# Fitting a helical minibinder to an MqsR family toxin

How do you grip a surface that is already comfortable in water? Our target is a type II toxin-antitoxin system MqsR family toxin from Caulobacteraceae, and the site mixes charged, polar and nonpolar residues across helix, strand and loop. Any polar group we bury gives up water and needs something in return. Every structure and binding effect here is inferred by computation, not observed.

Here is the target: MKSRLTHDLAAIKAAFATPATLHRTLVSARDAAALGMDAAAVVAVIQALRYPADFDKSATAHRNPRQWRDSYKPVVDRTTLYLKLDDEGKFLLTSFKEA

And here is our starting minibinder, 93 residues long: NKIKEIIIQLIIIEIILAAIDEIIEAIPDLIDEIKELRAKIAGAEGKGDEEEIERYRRKIRRARRLLEADSRQLIILIDILIRNLERLKRILQ

Co-folded model of the target and the binder:
């Protein structure tokens, strides 16, 4: 675990610029839908992320100590969210839920 | 042809395995969240802050619902994996 990002936030924002380029896990898509947030809303949250203000931590995956994942806790409409992102050959949103 | 069928089936299985791995990775995070919230409730009980206790209890209920949803999704994916492994086995015979 570390307190500095592993993945450049500008690169993440470029990769997730539209709903069509929003690559995400089943879990993160399900959890965003449970919050009433469609792909465009999720893109908007990602585009509004700030480093270091919203940054939480960088940590390895539980099952792969070589795979670093960055988490963010932005506040959206008075609700703190938890986002987690990694790079599996392309950027992937692996968590999107209420913190 | 058979070689093409094998390749397609392997790709399908890899996609299913990746989906399973993502759910398995998410479960420890939820468990850790519940543990942390239980510790926060213990602290709030020491202070007698009933609103804080109820706030943490609601968060635990939400985390448990998500864990149950992950478990259900995992069972569905395991079913799909088994069916696809059986299909691959049949193609190879």
């Amino acid at each position: 675990m570390k307190s500095r990002l592993t993945h450049d936030l500008a690169a993440i924002k470029a990769a997730f610029a539209t709903p069509a380029t929003l690559h995400r896990t089943l879990v993160s898509a399900r959890d965003a839908a449970a919050l009433g947030m469609d792909a465009a809303a999720v893109v908007a949250v990602i585009q509004a992320l700030r480093y270091p203000a919203d940054f939480d931590k960088s940590a390895t995956a539980h099952r792969n100590p070589r795979q670093w994942r960055d988490s963010y806790k932005p506040v959206v409409d008075r609700t703190t969210l938890y986002l987690k992102l990694d790079d599996e050959g392309k950027f992937l949103l692996t968590s999107f839920k209420e913190a | 042809n058979k070689i093409k069928e094998i390749i397609i089936q392997l790709i399908i299985i890899e996609i299913i395995l990746a989906a399973i791995d993502e759910i398995i990775e998410a479960i420890p995070d939820l468990i850790d969240e519940i543990k942390e919230l239980r510790a926060k409730i213990a602290g709030a009980e020491g202070k007698g802050d009933e609103e804080e206790i109820e706030r943490y209890r609601r968060k635990i209920r939400r985390a448990r619902r998500l864990l149950e949803a992950d478990s259900r999704q995992l069972i569905i994916l395991i079913d799909i994996l088994i069916r696809n492994l059986e299909r691959l086995k049949r193609i190879l015979q």

Each mutant is made from, and compared with, the best design so far, which I call the template.

## Along the binder's first helix

We begin with A26→K/E33→Y, both in the binder's first helix. The starting design has no reliable placement on the target, so I can't say what either old residue touches. This mutant is predicted to associate less readily than the template. Its placement is uncertain too, leaving no contacts to explain the result.

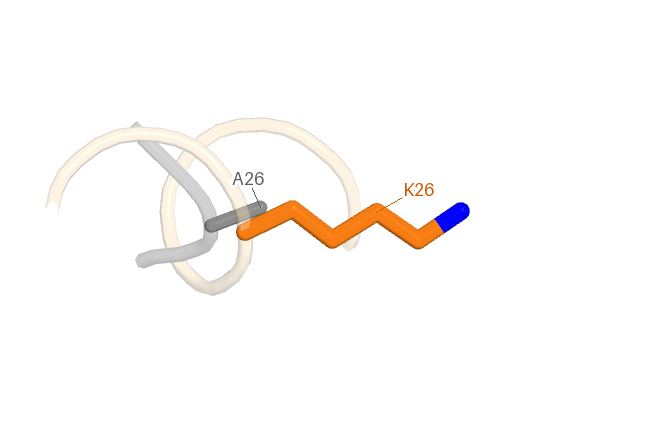
A26→K, with the old binder laid onto the new pose; close-ups show old side chains in gray, new ones in orange and target residues in blue, though none is near enough here. Throughout, dashed lines are the polar contacts of just the one model drawn; the text follows the consensus of the predictions, so the two can differ.

Next comes I24→L/E25→D, which reshapes a nonpolar side chain and shortens an acid in the same helix, again with no known contacts. Basically, the pair pushes predicted binding nowhere. The binder still lacks a settled position, so we learn little about either site.

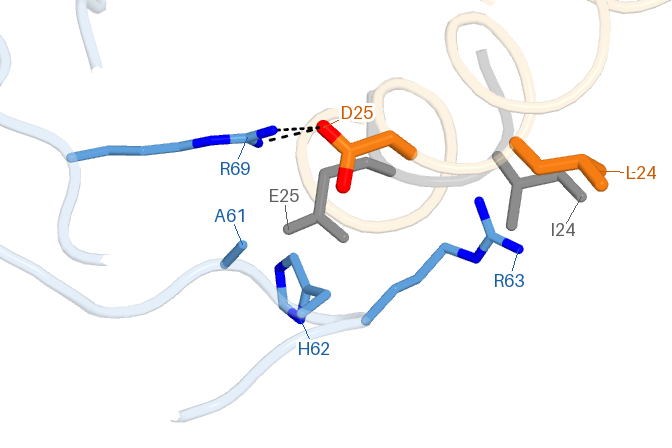
I24→L/E25→D near target A61, H62, R63 and R69.

E22→R/A69→V reverses a charge in the first helix and adds bulk in the second, at residues whose partners we can't yet assign. The way I see it, this is a loss for predicted binding. No trustworthy pose emerges to tell us why, and we keep the starting design.

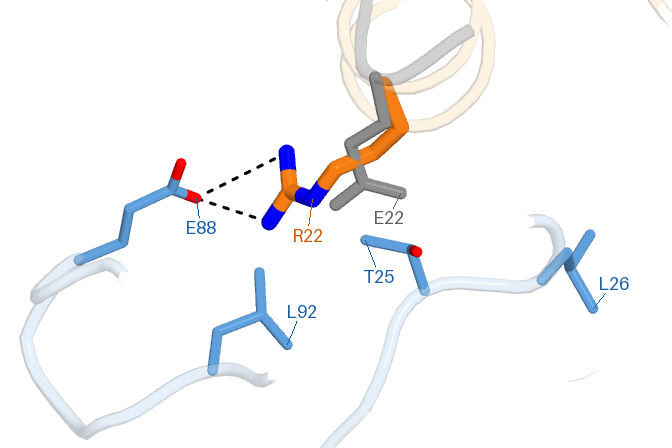
E22→R near target T25, L26, E88 and L92.

Now take A26→D alone, putting a short acid in place of that unplaced alanine. This mutant is predicted to associate far more readily, and it becomes the template. We now have a credible pose, with binder D26 resting against target V27. The site is rich in arginine and lysine, so added negative charge may help the helix settle. That would also fit the earlier setback with lysine here, although that mutant carries a second substitution.

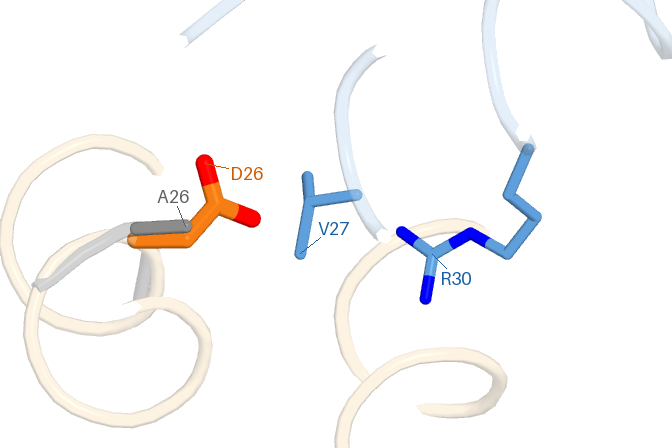
A26→D near target V27 and R30.

## Between the target's helix and its histidine loop

In D21→N/E22→L, we replace binder D21, which forms a salt bridge with target R63, and binder E22, which bridges to target R69 and lies against target T25, close to the like charge of target E88. Basically, the pair pushes predicted binding sharply downward. The pose becomes unreliable. Losing the salt bridges probably outweighs any relief from repulsion, but I can't divide the blame between the substitutions.

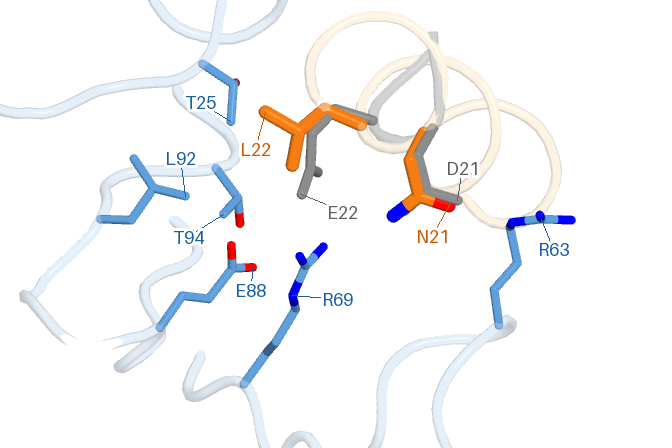
D21→N/E22→L laid onto the template's pose, near target T25, R63, R69 and E88.

I23→T puts a smaller, more polar residue where the binder's isoleucine just grazes target V27. The way I see it, this is a large gain for predicted binding, and we carry it forward. Binder T23 now sits against V27, and binder D21 packs against target R63. Perhaps the smaller branched side chain lets the whole helix seat more closely.

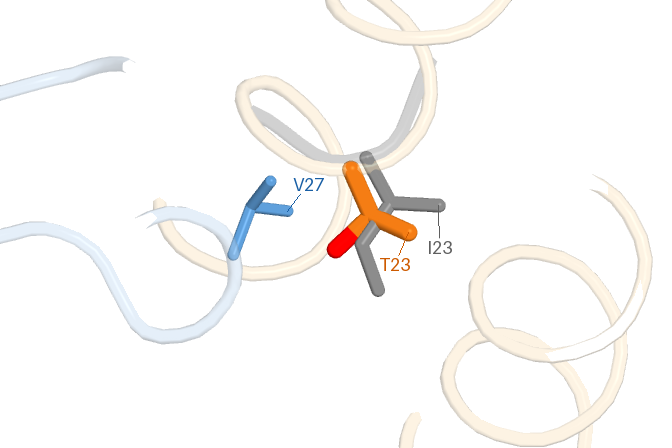
I23→T beside target V27.

What about E25→S? Binder E25 lies along the target loop of A61, H62 and R63, hydrogen bonding to the backbone of H62 and R63. The mutant is expected to associate far less readily than the template. It has no dependable pose, plausibly because serine is too short to hold that loop.

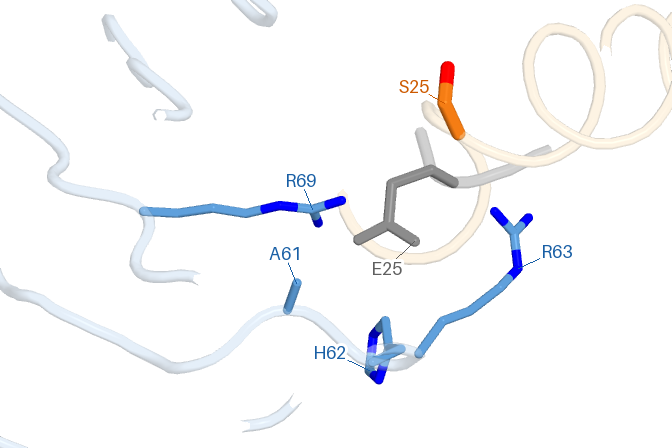
E25→S near target A61, H62, R63 and R69.

## The target's helix and C-terminal end

Over in the binder's second helix, Q73→W replaces a glutamine that hydrogen bonds to target R30. Basically, this drives modelled binding steeply downward. The tryptophan leans on target L26, but the hydrogen bond is gone. I infer that a bulky ring is poor compensation for that polar link.

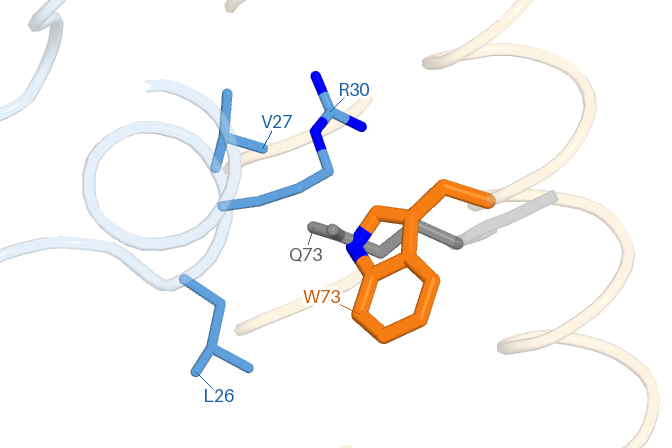
Q73→W near target L26, V27 and R30.

E33→D shortens an acid in the binder's first helix that pairs with target K97. As I see it, this is a non-event for predicted binding, and the template stays. The aspartate only brushes K97, which suggests that this particular salt bridge contributes little.

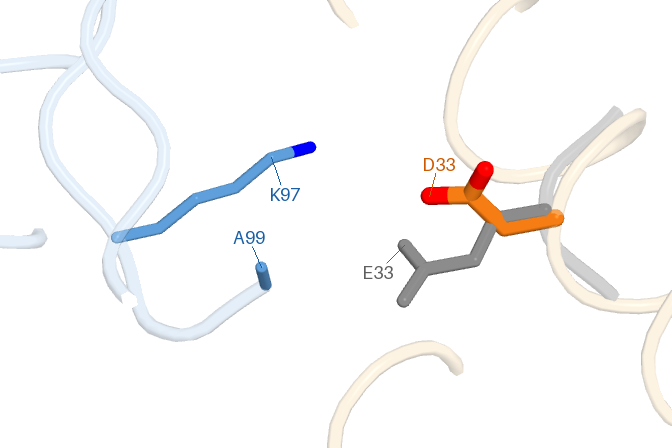
E33→D near target K97 and A99.

E25→G/D70→E alters both helices: binder E25 holds the target's histidine loop, while binder D70 forms a salt bridge with target R30. This mutant is predicted to associate far less readily than the template, and it can't be placed with confidence. Glycine offers the loop no side chain and tends to loosen helices. That fits the serine result, though the longer acid at binder position 70 may contribute.

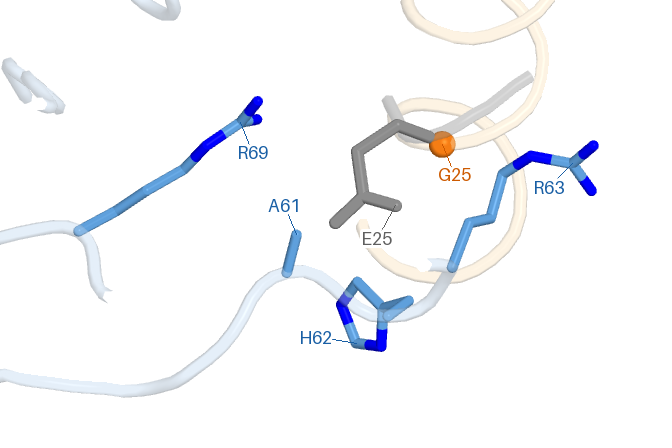
E25→G laid onto the template's pose, near target A61, H62, R63 and R69.

Consider A19→E/L66→Y. Binder A19, in the first helix, scarcely reaches target L26, and binder L66, in the second, skims target R30, D31 and K97. Basically, the pair pushes predicted binding upward, giving us a new template.

Binder E19 packs against target L26 and hydrogen bonds to its backbone. Binder Y66 lies against target D31 and K97 and bonds to the backbone of target E98. Elsewhere, binder D26 gains a salt bridge to target K97, while binder K59 loses its bond to the backbone of target A99. Longer side chains with polar tips seem to close gaps, though neither substitution can claim the credit alone.

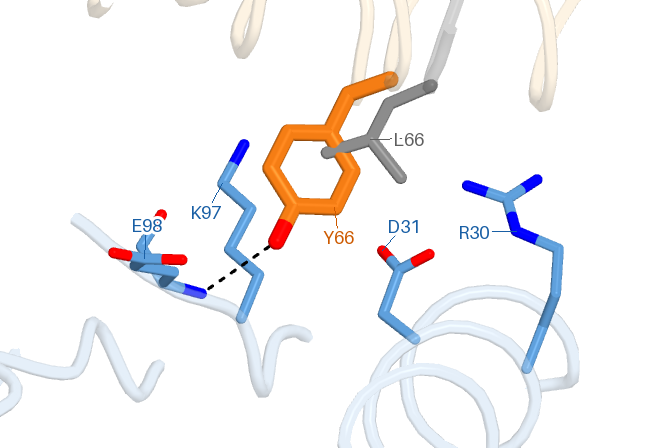
L66→Y near target R30, D31, K97 and E98.

## The histidine loop and the surrounding charges

E25→S comes up again on this template, where binder E25 still holds the target's loop through packing and backbone hydrogen bonds. The way I see it, this is a heavy loss for predicted binding. This time we can inspect the pose: serine hardly reaches target H62. Binder I24, D26 and P28 also lose their packing against target R63, V27 and H62, respectively. The glutamate appears to keep a whole stretch of helix seated.

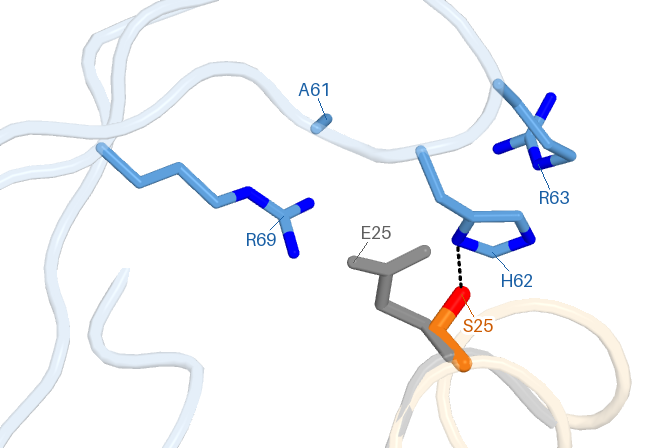
E25→S on this template, near target A61, H62, R63 and R69.

D29→M/R62→N removes a charge from each helix. Binder D29 packs against and hydrogen bonds to target H62, and pairs with target K84. Binder R62 lies against target E98 in a salt bridge and bonds to the backbone of target A99. The mutant is computed to associate less readily than the template.

The methionine rests on target Y82 instead, while the asparagine stays against target E98 and bonds to its backbone. Binder D26 picks up target K84 and S95, but binder T23, I24 and E25 each give up contact. The new interactions apparently don't repay the old, though we can't separate the substitutions.

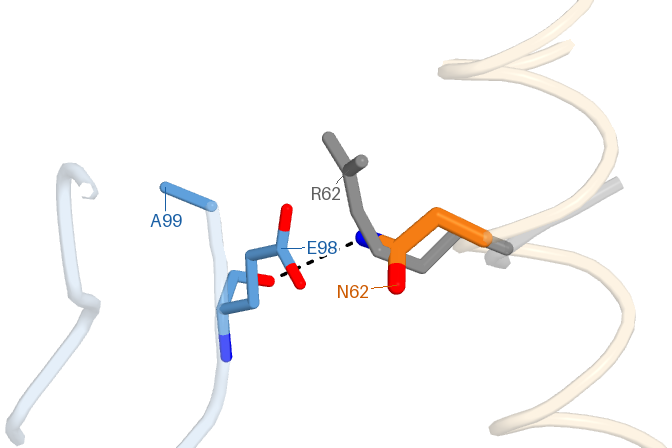
R62→N near target E98 and A99.

D70→N keeps the size but removes the charge of the binder aspartate paired with target R30. Basically, it pushes predicted binding downward. The salt bridge becomes a hydrogen bond, and although binder D26 gains a bridge to target K84, packing is lost at binder I24, E25 and D26. The charge on the second helix may therefore help position the first.

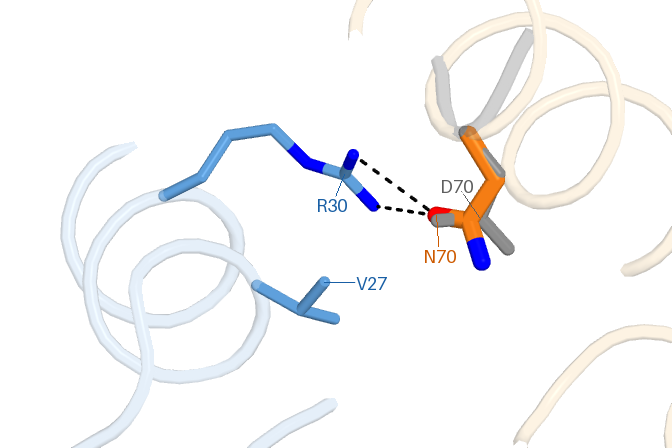
D70→N near target V27 and R30.

K47→A trims a lysine at the far end of the binder's first helix, where it has no lasting contact with the target. To my eye, this is a non-event for predicted binding, so we keep the template. Alanine finds no steady partner either, as we might expect away from the interface.

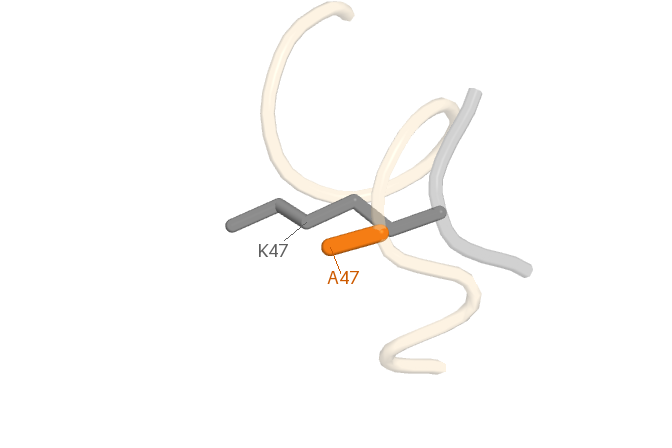
K47→A, with no target residue near enough to draw.

E25→D, now on its own, keeps the charge but takes one methylene from the binder side chain that holds the target's A61-to-R63 loop. This mutant is predicted to associate less readily than the template. Aspartate retains target A61 and H62 and even forms salt bridges with target R69 and K84, but it lets go of target R63. Binder D21, I24 and D26 lose packing too. Reach seems to matter beyond charge, something the unsettled starting design may have masked when this substitution accompanies I24→L.

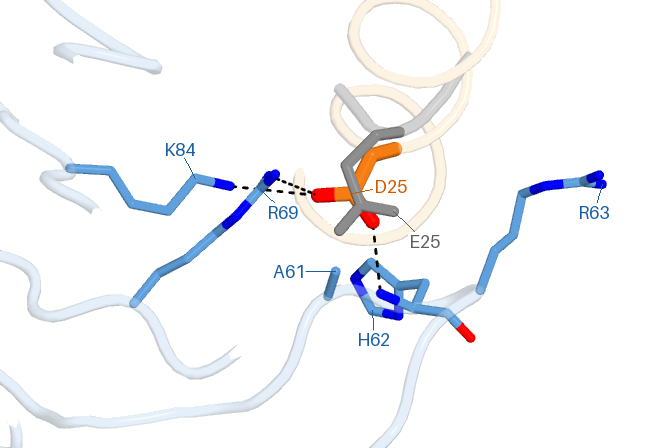
E25→D near target A61, H62, R63, R69 and K84.

I24→R puts a positive charge where the binder's isoleucine rests against target R63. Basically, this moves expected binding downward. The new arginine still touches R63, but like charges now sit together, and binder E25, D26 and Q73 lose packing. Repulsion plausibly nudges the binder out of position.

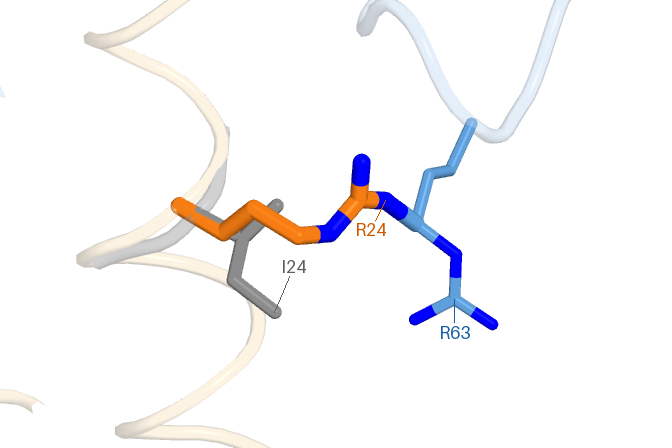
I24→R beside target R63.

## The interface as a whole

The best design carries A19→E/I23→T/A26→D/L66→Y. It has a confidently modelled interface and is predicted to bind far better than the start.

Its sequence is: NKIKEIIIQLIIIEIILAEIDETIEDIPDLIDEIKELRAKIAGAEGKGDEEEIERYRRKIRRARRYLEADSRQLIILIDILIRNLERLKRILQ

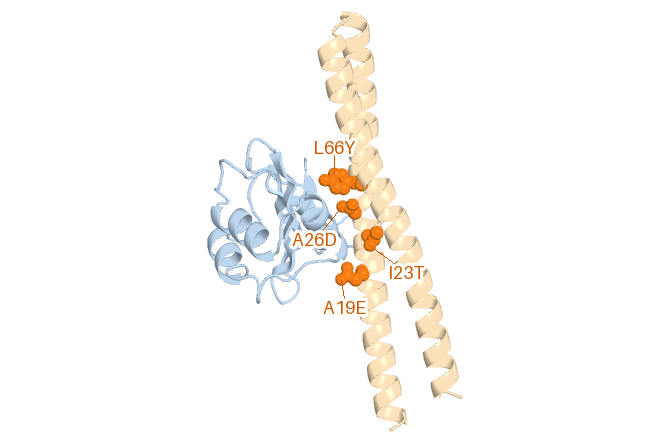
The whole final complex, with the target in pale blue, the binder in pale orange and the side chains that differ from the start as orange spheres.

So what does this target want? The predictions favor an acidic face on the binder's first helix. Binder position 25 calls for glutamate, long enough to reach the backbone of target H62 and R63. Against target V27, they favor aspartate at binder 26 and a compact threonine at binder 23. Acids at binder 21, 22 and 29 meet target R63, R69 and K84, though the evidence for them comes from paired substitutions.

On the second helix, the predictions favor binder D70 and Q73 as partners for target R30, with binder R62 facing target E98. Binder E19 and Y66, favored as a pair, each combine packing with a hydrogen bond to the target's backbone.

The predictions argue against shortening binder E25, neutralizing binder D70, putting tryptophan at binder 73, or setting a positive charge beside target R63. They favor side chains that complement the target's charge and also have the length to fit.